Student: The target is a bacterial DUF2249 domain-containing protein: MSSNPNASNNEPTPVDLRPLAPPQRHATVFAALDALETGGTFVLINDHAPLPLLRRIEETWPDAFRIEFLRDGPEVWQVAIERTA

The starting nanobody, numbered sequentially along its chain, is: QVQLVESGGGVVQPGRSLRLSCAASGFTFSIYDMGWYRQAPGKQRELVASIRSLTGRTNYADSVKGRFTISRDNSKNTMYLQMNSLKPEDTAVYYCAKLGGPTHGEPDYWGQGTQVTVSS

This is the structural model for those sequences.
């Protein structure tokens, strides 16, 4: 029972990166963010704080995203990335 | 539990300096952006300065650029605001804020505030 017609705008389905090797994690996230419309949100799940990935996002698209931790560990990290510009 | 404790406020003459500190506990300080806000009597709380956790980039309100400097020391879980060339218009309660993440997060926790009064 996971279907919610309003969730697509404000409650995106998280993408679990944990099964992926690190290069695929970066590629998956970057492709999703490049396609993300202004006002859209991408949510990832990771097995650690993905600080190098988040730093590269800020370097690649300065001031274009808001990034917040929905879960901040210790074992599961959930990160919301909203395109603001 | 998140705790933010401001210190360093006081009464000073125009043109003088103060340094505010914000001691943080109850969260992993080094991964969250932090900010200083202020509220003058009868006014809304406004952003003064913010500092990013990942890059160290700083942002300032136009009214304080060139006079105030925000910094952080992750080894001490402490954020600072150096306030130089103080003006009467800087009179306010200054609040430390934890933002919700490592980039442009919204404030989610606040300190109790420290009073800064600039008058002759």

Tutor: All structures and substitution effects here are inferred from computed predictions, not measured.

Student: Binder T103, in CDR3, hydrogen-bonds to target E58 and meets target I67 through packing and a backbone hydrogen bond. How would a variant carrying T103L fare?

Tutor: Likely far better, and it becomes the running best. Leucine keeps both I67 contacts and rests against E58, while binder R57 loses its salt bridge to target D63. Nonpolar bulk between the target's helix and strand seems worth more than threonine's hydrogen bond.

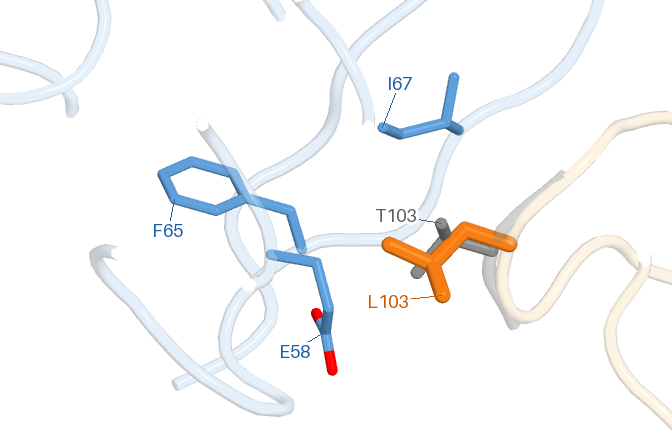
T103L beside target E58, F65 and I67, with the old side chain gray, the new one orange and target residues blue. In every panel, a dashed line is a polar contact in that particular model; the discussion ignores those that don't recur across predictions.

Student: Binder R57, in CDR2, now has no steady partner. Is R57Y favourable or unfavourable for binding?

Tutor: Unfavourable in the prediction, so R57 stays. Tyrosine finds no lasting contact either, so the contacts do not explain the drop.

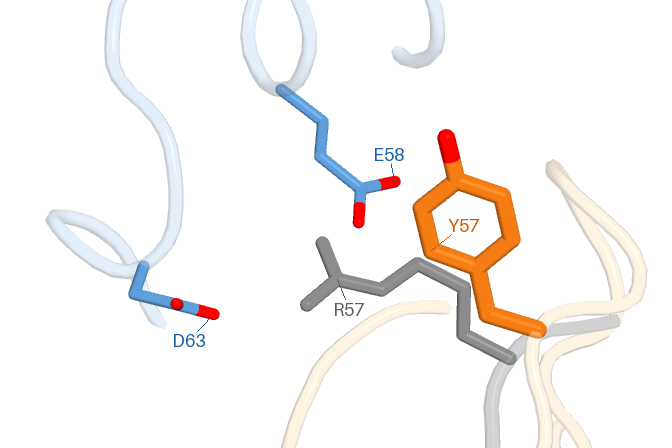
R57Y with target E58 and D63.

Student: Binder L103 lies against target E58 and I67. Is L103K likely to make the binder stickier?

Tutor: No, likely far less sticky, and leucine stays. The complex has no reliable predicted arrangement. Although lysine might pair with E58, partly burying its charge probably costs more than it returns.

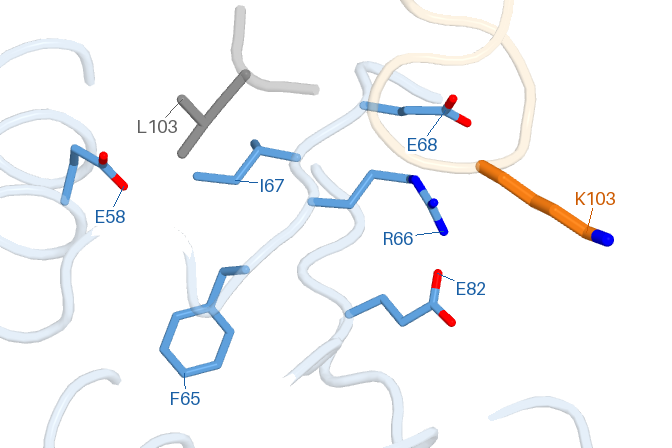
L103K laid onto the earlier design's pose, with target E58, R66, I67 and E68.

Student: Binder Y32, in CDR1, leans on target F69 and hydrogen-bonds to target D72. How does Y32I alter the interaction?

Tutor: The predicted interaction is greatly diminished, so Y32 stays. The binder cannot be placed with confidence. Isoleucine lacks both the ring and the hydroxyl, which presumably let tyrosine serve an aromatic and an acidic neighbour at once.

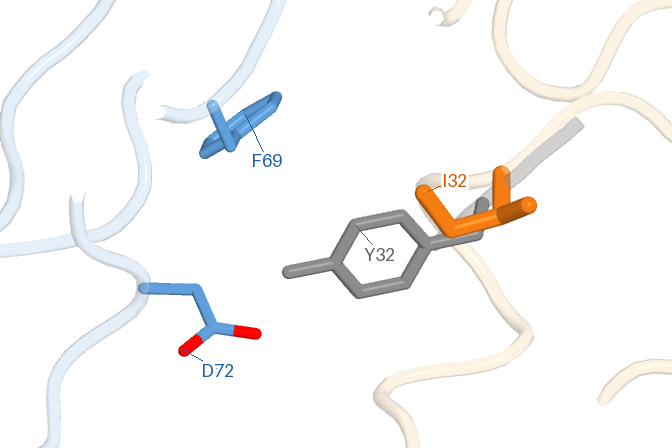
Y32I with target F69 and D72.

Student: Binder L54, in CDR2, sits against the target's helical L51, L54 and R55, while binder G101 grazes target I67, E68 and F69. Which way do L54M and G101Q together shift affinity?

Tutor: Downward; affinity likely drops sharply, and neither is kept. No dependable pose emerges. Glutamine may crowd the target strand, or methionine may fit the helix poorly, but the effects cannot be separated.

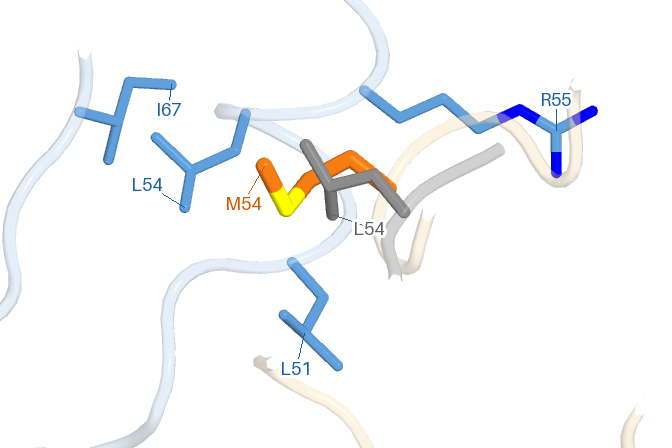
L54M with target L51, L54, R55 and I67.

Student: Binder G100 shares a backbone hydrogen bond with target F69. Binder E106 has a salt bridge to target R66 and a backbone hydrogen bond to target E68. What effect do G100E and E106D have on affinity?

Tutor: Predicted affinity decreases greatly, so both are dropped. The binder's placement becomes uncertain. A glutamate at 100 might be repelled by E68, or the shorter aspartate might reach R66 poorly.

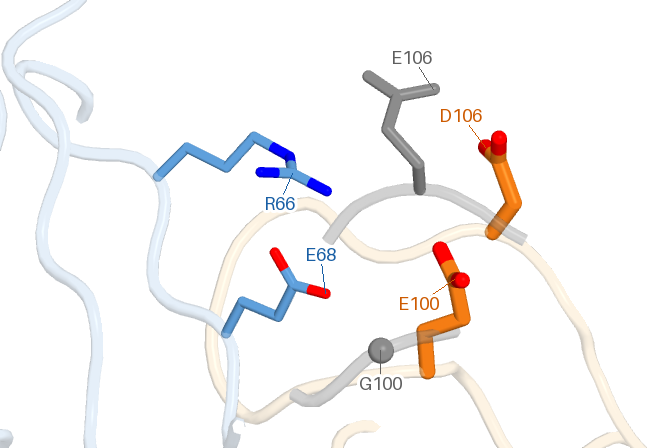
G100E and E106D with target R66 and E68.

Student: Were the binder to carry E106R, reversing the charge that pairs with target R66, how would it fare?

Tutor: Likely better, and this variant becomes the running best. R106 keeps the backbone bond to target E68, forms salt bridges with target E68 and E82, and lies against R66 despite their like charges. Binder R57 also regains target D63. Reaching the acids flanking R66 plausibly outweighs the repulsion.

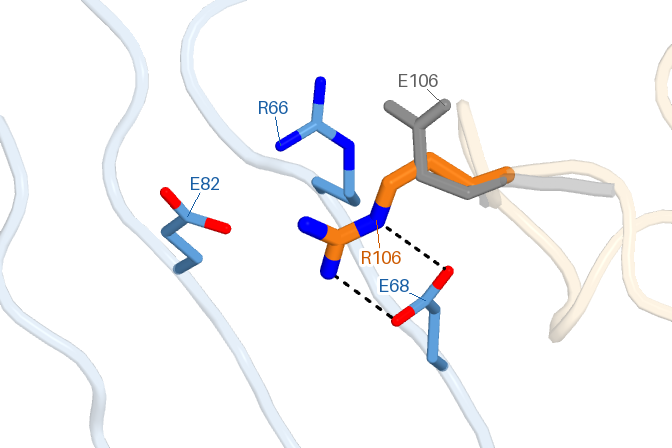
E106R with target R66, E68 and E82.

Student: Binder P102, in CDR3, nestles against target I67 and F69. Is P102F favourable or unfavourable?

Tutor: It is predicted to be strongly unfavourable, and proline stays. There is no trustworthy pose to inspect, but phenylalanine may be too large here, and it gives up proline's restraint on the loop.

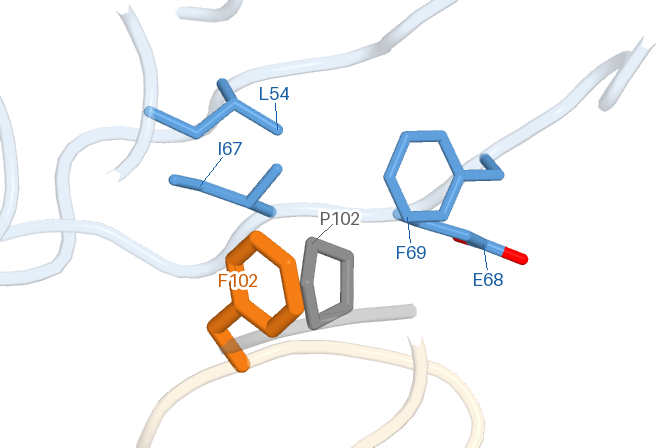
P102F with target L54, I67, E68 and F69.

Student: Binder L103 touches target E58 and I67. Binder H104 hydrogen-bonds to target D63 and meets target R66 through packing and a backbone bond. Are L103T and H104P together likely to make the binder stickier?

Tutor: No, likely much less sticky, and neither is carried forward. No convincing complex is predicted. Threonine has already ranked below leucine at 103, and proline removes histidine's side chain and backbone NH, so both may contribute.

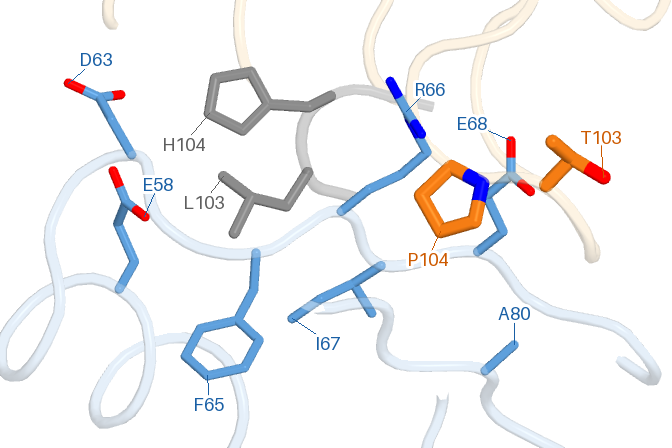
L103T and H104P laid onto the earlier design's pose, with target E58, D63, R66 and I67.

Student: How does P102A, putting a smaller residue against target I67 and F69, alter the interaction?

Tutor: The modelled interaction is greatly diminished, so P102 remains. Alanine touches F69 and makes a backbone hydrogen bond to I67 but stops packing against it. Binder L54 gains a backbone bond to target R55, while binder H104 loses its packing with target R66 and binder R106 its backbone bond to target E68. With larger and smaller residues both faring poorly, proline's shape and rigidity probably matter.

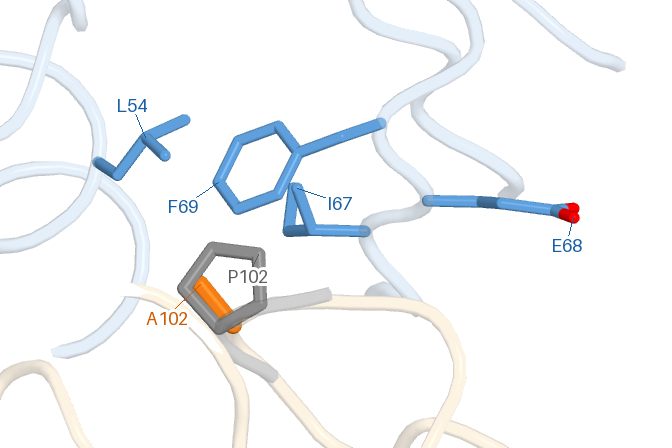
P102A with target L54, I67, E68 and F69.

Student: Binder R52, in CDR2, forms salt bridges with target E58 and D63, and binder G100 bonds to the backbone of target F69. Which way do R52S and G100D shift affinity?

Tutor: Upward; affinity likely rises, and both join the running best. S52 has no steady contact. D100 keeps the F69 bond, forms a salt bridge with target R66 and touches the like-charged target E68. Binder I31 loses target L51, and binder H104 and R106 lose their backbone bonds to the target. The new bridge may outweigh these losses, but neither substitution can be credited alone.

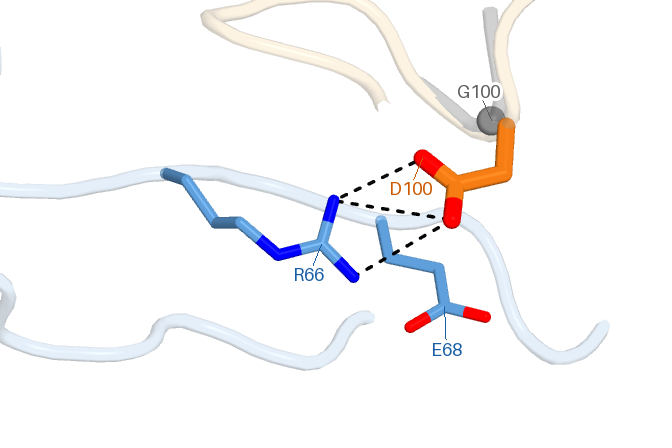
G100D with target R66 and E68.

Student: Binder G105, in CDR3, only brushes target R66. What is the effect of G105R on affinity?

Tutor: Computed affinity decreases steeply, so glycine stays. The prediction settles on no clear pose. Arginine may be repelled by R66, or the loop may need glycine's backbone freedom.

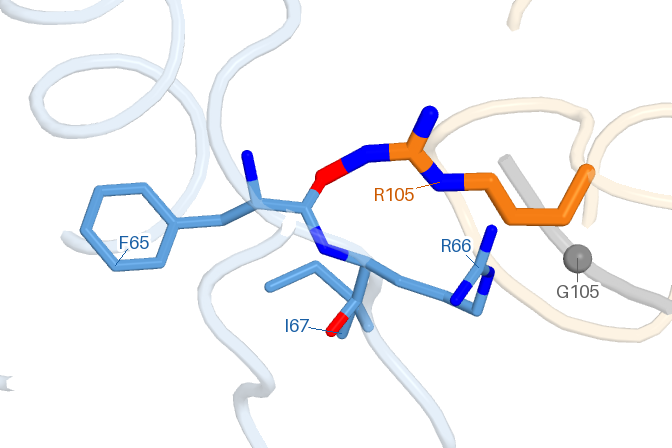
G105R with target F65, R66 and I67.

Student: Binder L54 now rests on target L54 and R55, and binder P102 on target I67 and F69. How would a variant with L54I and P102L fare?

Tutor: Likely far worse than the running best, which stands. Both keep their packing partners. Binder I54 adds target L51 and a backbone bond to R55, while binder L102 adds target L54 and a backbone bond to I67. Binder H104 gains packing with target D63, but binder R106 loses its bridge to target E82. These contacts hardly explain so large a drop; losing proline's rigidity is one possibility.

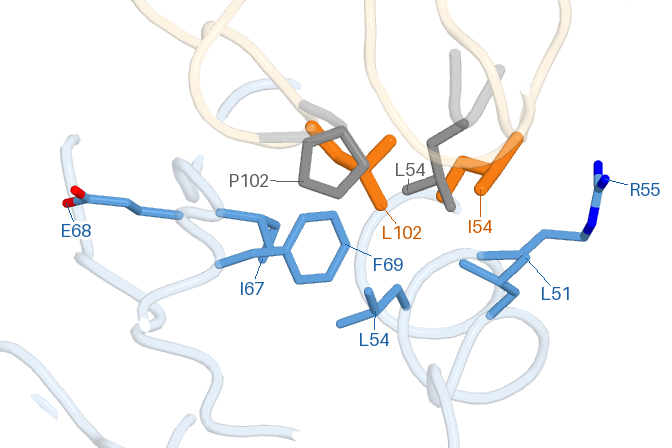
P102L and L54I with target L51, L54, R55, I67 and F69.

Student: Binder G101 skims target I67, E68 and F69, beside P102 on I67 and F69. Is G101F with P102N favourable or unfavourable?

Tutor: Strongly unfavourable, by prediction, and neither is kept. The binding arrangement is unresolved. A ring at 101 could push the loop off the strand, though replacing proline might be enough by itself.

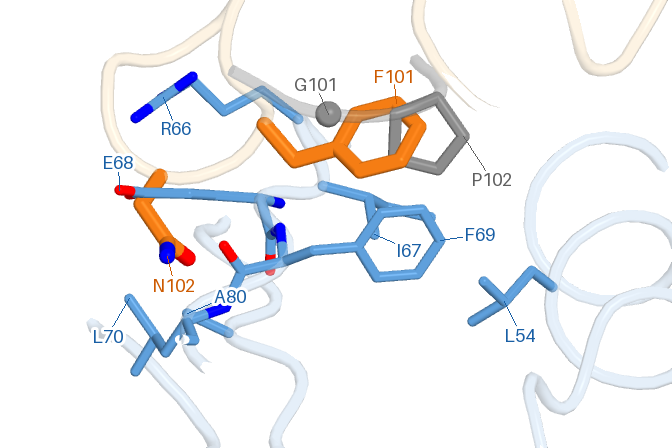
P102N and G101F laid onto the earlier design's pose, with target L54, I67, E68 and F69.

Student: Binder Y32 now lies against target F69 and D72, still hydrogen-bonding to D72. Is Y32V likely to make the binder stickier?

Tutor: No, likely less sticky, so tyrosine stays. Valine keeps F69 but loses D72, while binder H104 regains its backbone bond to target R66. A short nonpolar side chain apparently does only part of tyrosine's job.

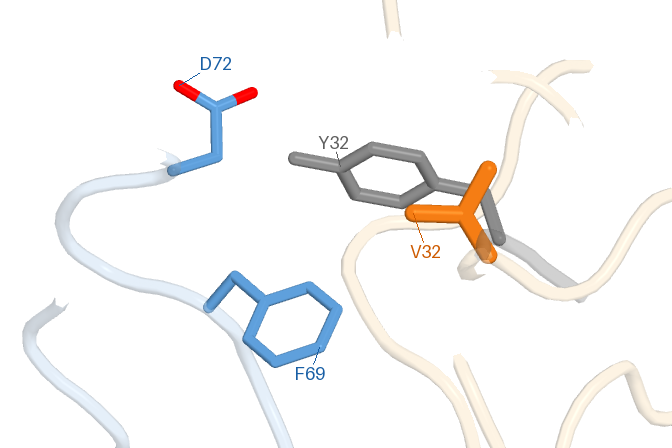
Y32V with target F69 and D72.

Student: How does Y32T, at that same contact with target F69 and D72, alter the interaction?

Tutor: The predicted interaction is greatly diminished, and Y32 is retained. Threonine holds neither partner, although binder I31 recovers target L51. Its hydroxyl probably sits too near the backbone to reach D72. Why valine suffers less than isoleucine remains unclear.

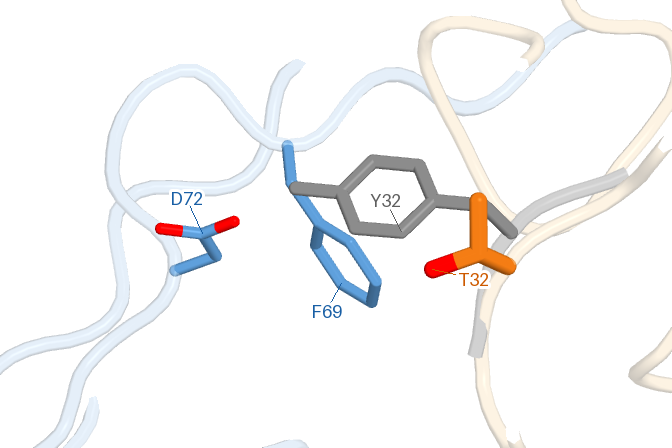
Y32T with target F69 and D72.

Student: Which variant is best overall?

Tutor: The one carrying R52S, G100D, T103L and E106R. It ranks far above the start, with a confidently predicted interface: QVQLVESGGGVVQPGRSLRLSCAASGFTFSIYDMGWYRQAPGKQRELVASISSLTGRTNYADSVKGRFTISRDNSKNTMYLQMNSLKPEDTAVYYCAKLDGPLHGRPDYWGQGTQVTVSS

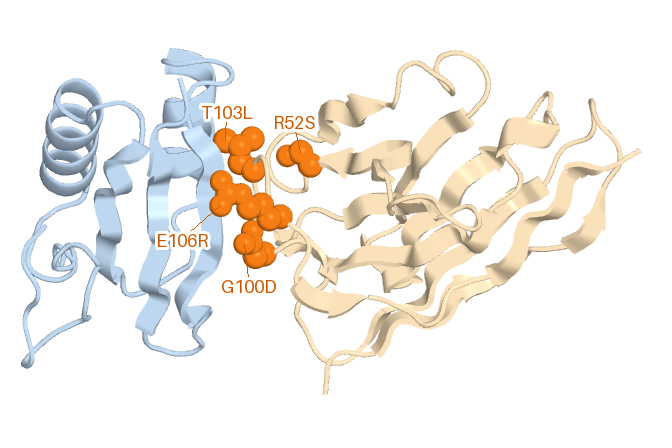
The whole final complex, with the target pale blue, the binder pale orange and side chains that differ from the start as orange spheres.

Student: What does this target want from a binder?

Tutor: The predictions favour a CDR3 lying along the target strand from R66 to F69, with backbone hydrogen bonds from binder positions 100 and 103. They favour proline at 102 against target I67 and F69, leucine at 103 against target E58 and I67, and arginine at 106 reaching target E82. Binder H104 and D100 engage target R66, though aspartate's support comes only in combination with S52.

Outside CDR3, they favour tyrosine at binder 32, spanning target F69 and D72. The best variant also sets binder I31 against target F69 and W77, binder L54 against the helix, and binder R57 in a salt bridge with target E58.

On the binder, they disfavour replacing P102, shrinking Y32, tyrosine at 57, lysine or threonine at 103 and arginine at 105. Larger residues at 101 also look risky, although that evidence comes only from paired substitutions.